Mutational analysis of a nanobody against a Paraburkholderia BON domain-containing protein

The target was a BON domain-containing protein from Paraburkholderia, possibly represented here by a single domain, and the binder was a nanobody (VHH). All structures and binding effects described here were computed rather than measured.

Target sequence: MNLRNKALTGVFAVLLSSSVLAQTAAPAAPTKEQVHAQMKADKAANKAFSKTVWQAVYKTKGLEDTDIAVFSEARTGKVILAGMIMDASQEQIAQDAAAKVPGVQSVTSKLTVYEAH

Starting nanobody: EVQLVESGGGVVQPGGSLRLSCAASGFTISRNGMYWYRQAAGIERELIAKIGRSGSTYYVDSVKGRFTISRDNSENTMYLQMNSLRAEDTGLYYCAKFHANVDGIEVDLIWGQGTLVTVSS

Modelled complex:
């Protein structure tokens, strides 16, 4: 069945905008439309960044039998790798592959090695 | 919605063969890691075979050489060919799909309903 997990969403971005030429006092708080647009743009950027990192991991020799998802925050370069690997040595291989991608600042592994019971 | 429907289970004698099918809908099977699990009475579900996106395969030792996982991308269907069946292969067989929930930063499996395989003389 479809499982909906409790979301721990990414960074909530509030757009603050002002025009230096506007000659106004304080910058106006962003509108609901501006907040929604920034959140959509951030989500799209994170998705694109995650795809780039995922492609680098996917193409890496030695990871062909793994199932690795990439979660990322494009603004910070934070990357989380999660999923199933079949051998403990694959964890470092996956982390190294992700770390080589331009823009990646940190890699956190939540990979688990499959164990037969 | 994502659905997995297993079929092909039945009663077979030791040494016999069965072919299980997992018909997938709501996603493209070739873009996902896909799994066969089994559950014998009194035991937790255990992975027995998987096929990755690249087509690479994995088998636990107890089925290696006897079972073959494959997929037909045009039919969006995964298969498990089971040969040289033994009594200890009796159980409920599930297919499963790797699932990443980006909103929750977690991974899980999406399961089918299971198909029963009984190996008895």
């Amino acid at each position: 069945m479809n499982l909906r997990n409790k979301a721990l969403t990414g960074v909530f971005a509030v757009l603050l905008s002002s025009s230096v030429l506007a000659q106004t006092a304080a910058p106006a708080a962003p509108t609901k439309e501006q907040v929604h647009a920034q959140m959509k743009a951030d989500k799209a950027a994170n998705k694109a960044f995650s795809k780039t990192v995922w492609q680098a991991v996917y193409k890496t020799k030695g990871l062909e039998d793994t199932d690795i998802a990439v979660f990322s925050e494009a603004r910070t370069g934070k990357v989380i790798l999660a999923g199933m690997i079949m051998d403990a040595s694959q964890e470092q291989i996956a982390q190294d592959a992700a770390a080589k991608v331009p823009g990646v600042q940190s890699v956190t592994s939540k990979l688990t090695v499959y164990e037969a019971h | 919605e994502v659905q997995l429907v297993e079929s092909g289970g039945g009663v077979v004698q030791p040494g016999g063969s069965l072919r299980l099918s997992c018909a997938a809908s709501g996603f493209t099977i070739s873009r996902n890691g896909m799994y066969w699990y089994r559950q014998a009475a009194g035991i937790e579900r255990e992975l027995i075979a998987k096929i990755g996106r690249s087509g690479s395969t994995y088998y636990v030792d107890s089925v290696k050489g006897r079972f073959t996982i494959s997929r037909d991308n045009s039919e969006n269907t995964m298969y498990l060919q089971m040969n040289s069946l033994r009594a200890e292969d009796t159980g409920l067989y599930y297919c499963a799909k790797f699932h990443a929930n980006v909103d929750g930063i977690e991974v899980d499996l999406i399961w089918g309903q299971g198909t029963l395989v009984t190996v008895s003389s």

Residues were numbered sequentially along each chain, not by an antibody convention. The site comprised a strand surface (D67, A69, F71 and A82 to M84), neighbouring loops (D65, T66, M86 and Y114) and a helix bearing Y58. In the starting model, the nanobody's CDR3 covered the strands, while its G33, Y35 and K50 made polar contacts with target D67. Each mutant was built from and compared with the current lead, initially the starting nanobody.

1. H99L+D108N was predicted to weaken binding. Neither CDR3 residue had touched the target consistently, and the mutant could not be placed reliably, so the contacts did not explain the loss.

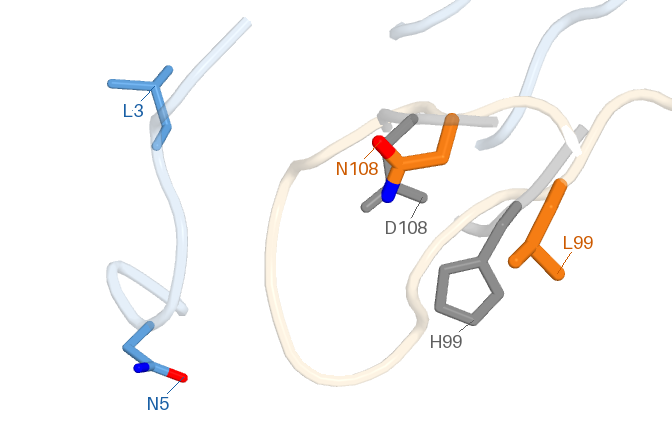
Nanobody mutations H99L and D108N are shown with target L3 and N5, with old side chains in gray, new ones in orange and target residues in blue. Dashes in these pictures mark polar contacts in a single prediction; the text follows the consensus of the predictions, so the two can differ.

2. Y58N+L109D was predicted to be strongly deleterious. Nanobody Y58, in CDR2, had rested against target M86 and Y114, whereas L109 in CDR3 had no persistent target contact. No dependable pose emerged. Losing the aromatic ring or placing a charge at a hydrophobic position could each have contributed.

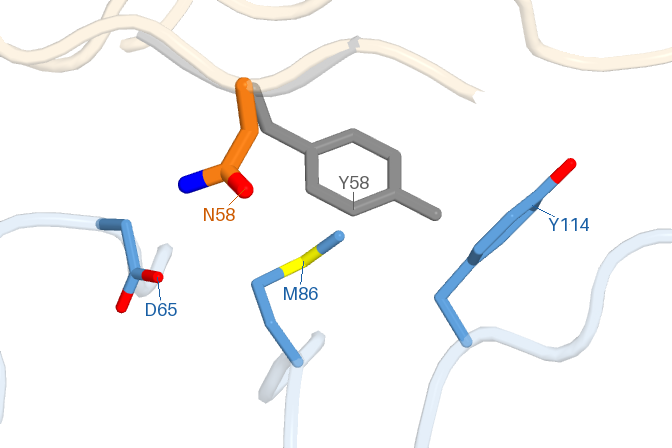
Y58N is overlaid on the earlier design's pose beside target D65, M86 and Y114.

3. For E106Q+V107W, the prediction was weaker binding. In CDR3, E106 had only grazed target F71, while V107 had fitted against target F71, A82 and G83. The mutant's placement was uncertain. Tryptophan may have been too large for this space, although its effect was not separated from the loss of charge.

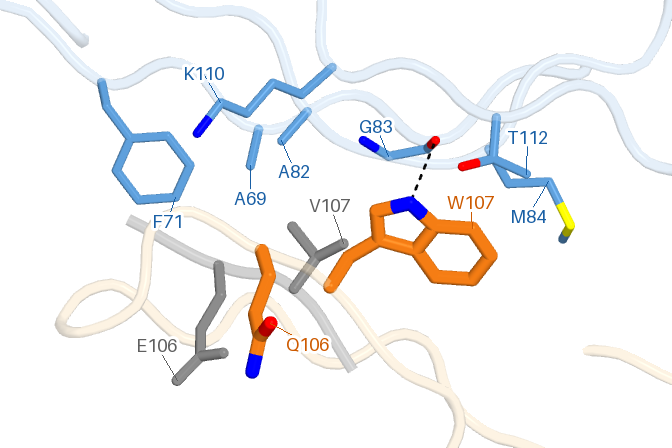
E106Q and V107W are shown with target residues including F71, A82, G83 and M84.

4. F98Y+D108M, also in CDR3, was predicted to weaken binding greatly. Nanobody F98 had lain across target D67, I68, A69 and G83, while D108 had no regular partner on the target. An added hydroxyl might have been costly to bury there, but the paired change and the lack of a reliable pose left the cause open.

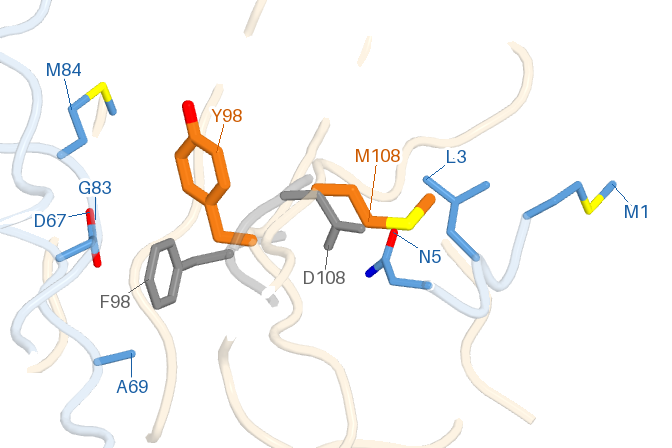
F98Y and D108M are overlaid on the earlier design's pose with target residues including D67, A69, G83 and M84.

5. Y58R was predicted to be neutral and was not retained. The CDR2 arginine kept the contact with target M86, as its long aliphatic stem would allow, but lost that with Y114. An aromatic ring therefore appeared dispensable here, and its removal alone was unlikely to explain mutant 2.

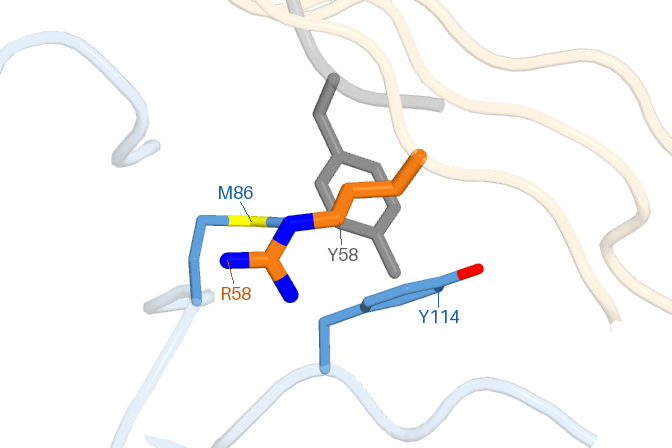
Y58R is shown beside target M86 and Y114.

6. A strongly deleterious effect was predicted for G52K+F98W. Nanobody G52, in CDR2, had just brushed target E64, and F98 had sat on the strands around target A69. Both replacements added bulk, so crowding at either was plausible, but no trustworthy complex was obtained to show it.

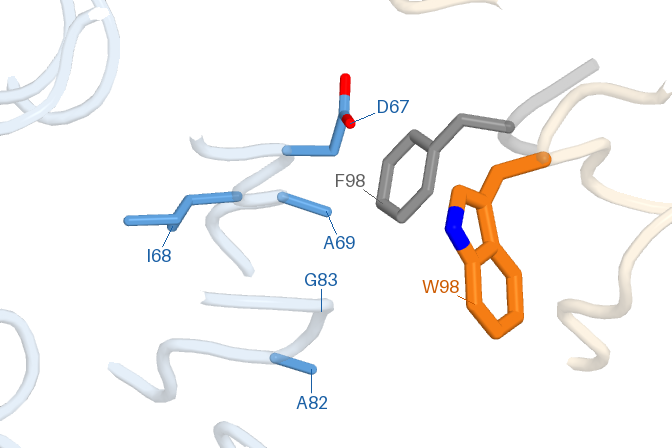
F98W is overlaid on the earlier design's pose with target D67, I68, A69, A82 and G83.

7. V102M+V107T left predicted binding essentially unchanged and was not kept. In CDR3, V102 had leaned on target F71, whereas methionine only skimmed V70 and F71. T107 retained target A82 but lost F71 and G83. Threonine's similarity to valine in size and branching may have made the lighter packing tolerable.

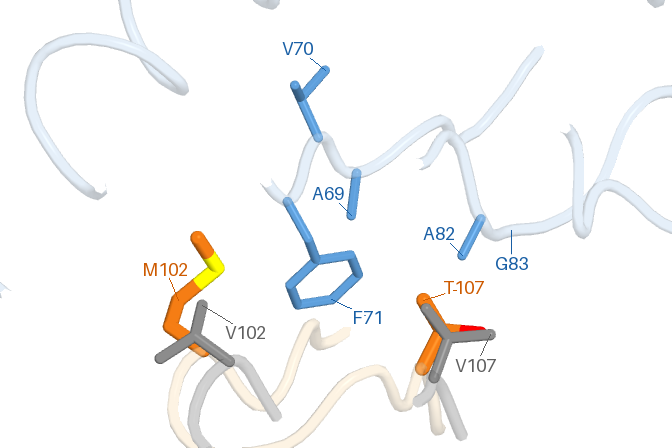
V102M and V107T are shown with target A69, V70, F71, A82 and G83.

8. N101T was predicted to weaken binding sharply, and the mutant had no well-defined pose. Nanobody N101 had made only glancing contact with target F71, too little to account for the result. Asparagine may have supported a CDR3 conformation that β-branched threonine disfavored.

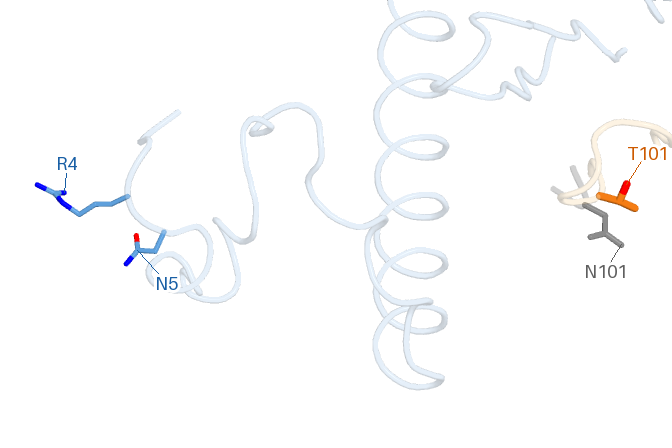
N101T is shown with target R4 and N5.

9. V102Y+I105R was predicted to strengthen binding and became the current lead. Both CDR3 positions stayed against target F71. R105 gave up isoleucine's contact with target I80 and hydrogen-bonded to the S72 backbone, while nanobody R53 gained a bond to the target T66 backbone. Aromatic packing and these polar contacts could each have helped, but neither mutation was tested alone.

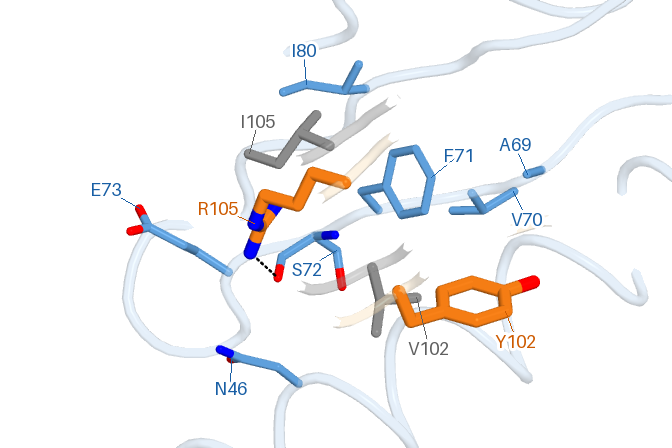
V102Y and I105R are shown with target residues including F71, S72 and I80.

10. R53M+R105V was predicted to be markedly deleterious. In CDR2, M53 kept contact with target Y58 and added W54, but lost the hydrogen bond to the T66 backbone. V105 touched target F71 and I80 without bonding to S72, and packing against target E64 passed from nanobody S54 to S56. Hydrophobic contact apparently could not replace the polar interactions of one or both arginines.

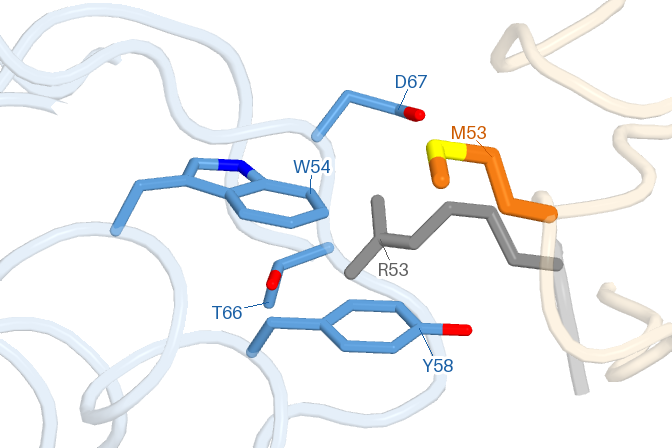
R53M is shown with target W54, Y58, T66 and D67.

11. F98K was predicted to weaken binding severely. Where phenylalanine had covered target D67, I68, A69 and G83, lysine touched only D67, and the nanobody shifted. Its G33 lost the bond to target D67, and its Y35 and L47 lost packing against target M84 and Y114, respectively. New contacts from nanobody K50 and R53 evidently did not compensate, suggesting that the ring anchored the pose on this largely nonpolar patch.

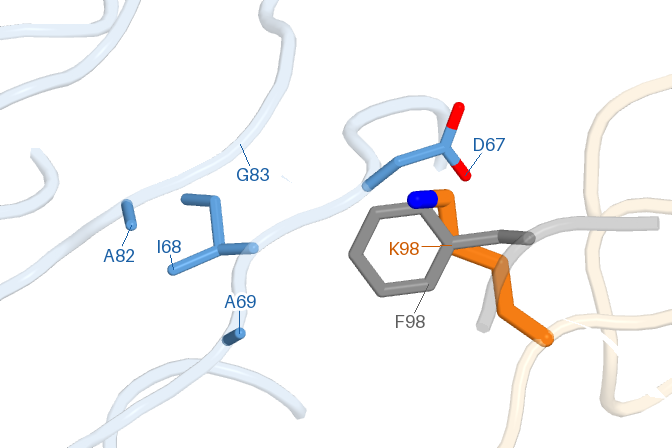
F98K is shown with target D67, I68, A69, A82 and G83.

12. The predicted effect of S54R was neutral, and serine was retained. This CDR2 position exchanged packing against target E64 for packing and a backbone hydrogen bond with target Y58, apparently an even trade.

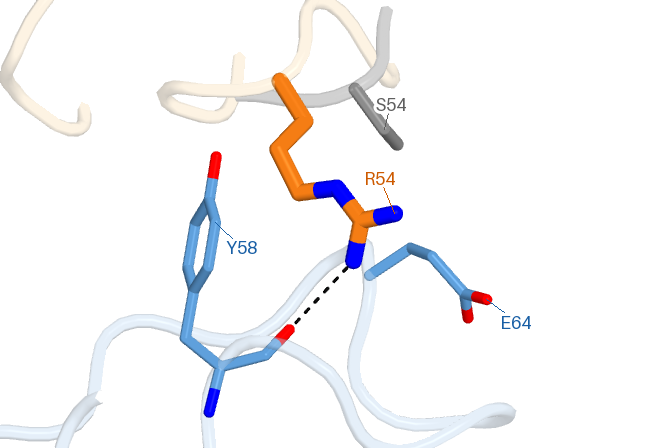
S54R is shown with target Y58 and E64.

13. Y35L was predicted to be beneficial and joined the current lead. The CDR1 tyrosine had hydrogen-bonded to target D67 and touched M84. Leucine instead met target Y114, which nanobody K50 now also contacted. Improved packing around that loop residue may have outweighed the lost bond, particularly as K50 still paired with D67.

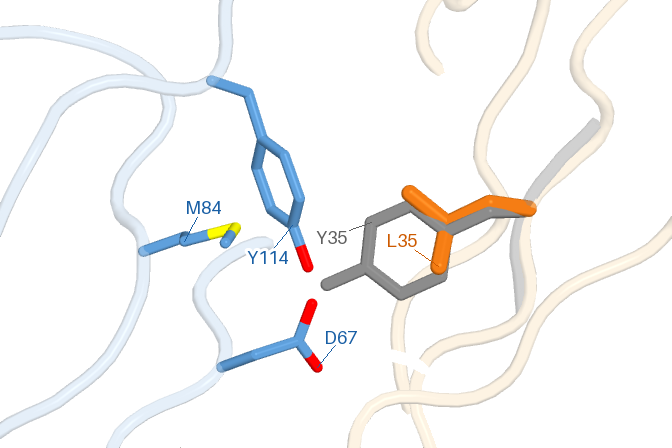
Y35L is shown with target D67, M84 and Y114.

14. With A100M+Y102A, binding was predicted to weaken greatly, and no reliable pose was found. In CDR3, A100 had scarcely reached target A69, while Y102 had rested on F71. Added bulk at the former position or loss of the ring at the latter could have disrupted the loop's fit.

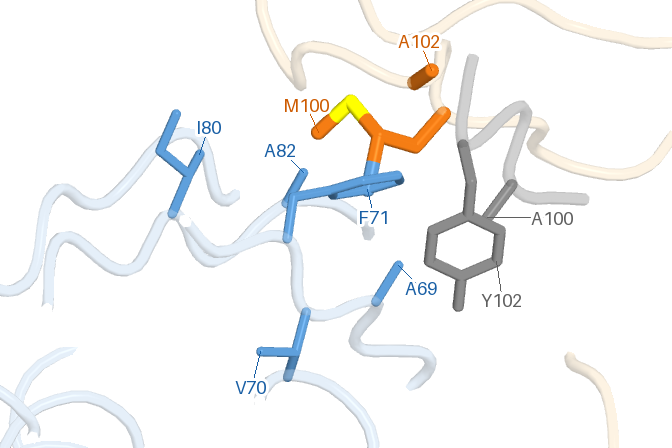
A100M and Y102A are shown with target A69, V70, F71, I80 and A82.

15. G33N+G104T was predicted to strengthen binding, and both mutations were carried forward. In CDR1, G33 had offered only a backbone hydrogen bond to target D67. Asparagine bonded to D67 and to the backbones of target D65 and T66, and lay against D65 and D67. Nanobody S54 also gained a bond to target D65, while V107 lost contact with target G83. CDR3 position 104 made no lasting contact before or after, so N33 was the likelier contributor, although it was not isolated.

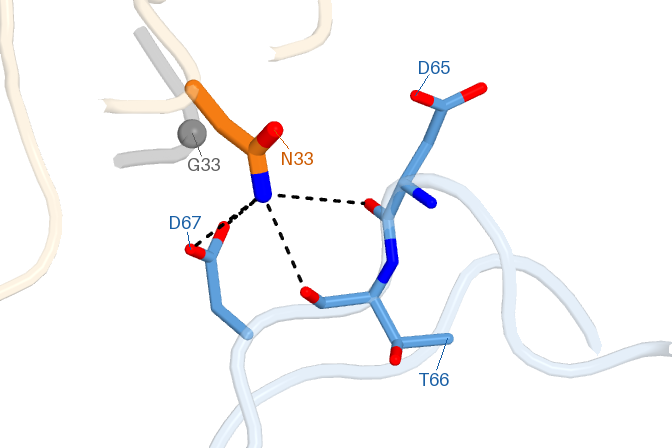
G33N is shown with target D65, T66 and D67.

16. K50R was predicted to be neutral and was not adopted. Arginine reproduced the CDR2 lysine's salt bridge with target D67, hydrogen bond to the D65 backbone and packing against M86 and Y114. Nanobody R53 gained a salt bridge with target D67, and S56 a bond to target D65, without evident advantage. Either long, basic side chain appeared adequate.

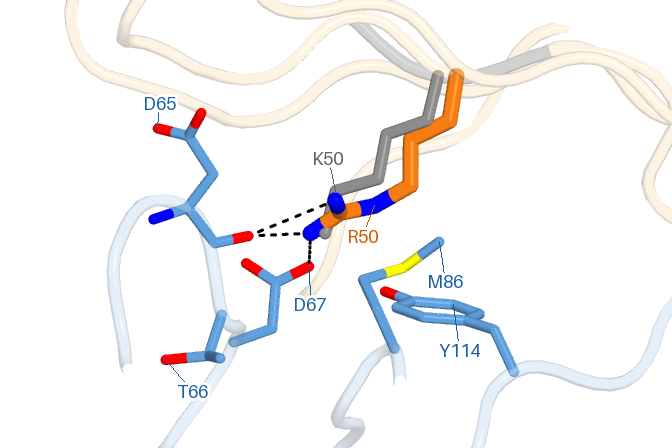
K50R is shown with target D65, T66, D67, M86 and Y114.

The best design overall was mutant 15, which carried G33N+Y35L+V102Y+G104T+I105R and was predicted to bind far more strongly than the starting nanobody.

Final nanobody: EVQLVESGGGVVQPGGSLRLSCAASGFTISRNNMLWYRQAAGIERELIAKIGRSGSTYYVDSVKGRFTISRDNSENTMYLQMNSLRAEDTGLYYCAKFHANYDTREVDLIWGQGTLVTVSS

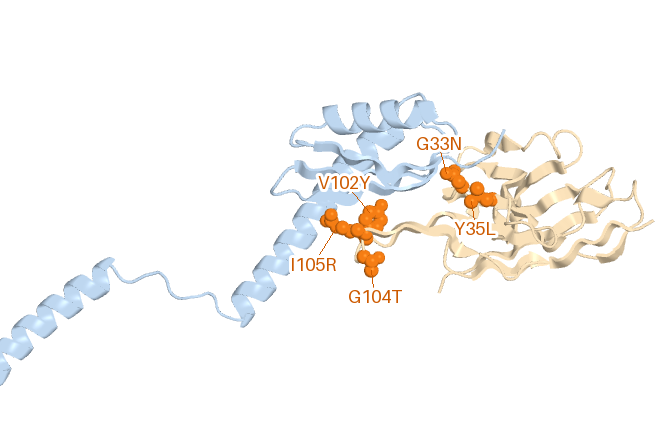
The final complex is shown with the target in pale blue, the nanobody in pale orange and side chains differing from the start as orange spheres.

Taken together, the predictions favored close hydrophobic packing on the target's strands: nanobody F98 over target A69 and G83, a compact residue at 107 beside target A82, and Y102 with R105 around target F71. At target D65 to D67 they favored hydrogen bonding and positive charge, supplied by nanobody N33, R53 and either lysine or arginine at 50. Leucine was preferred to tyrosine at nanobody position 35, facing target Y114, while position 58 accepted tyrosine or arginine against target M86.

The clearest mutations to avoid were F98K and N101T. The predictions also disfavored mutants that enlarged nanobody positions 52, 98, 100 or 107, shortened Y102 to alanine, or made R53 and R105 hydrophobic. These cautions, like the preferences at 33, 53, 102, 105 and 107, rested on paired mutations and were less certain for any single position.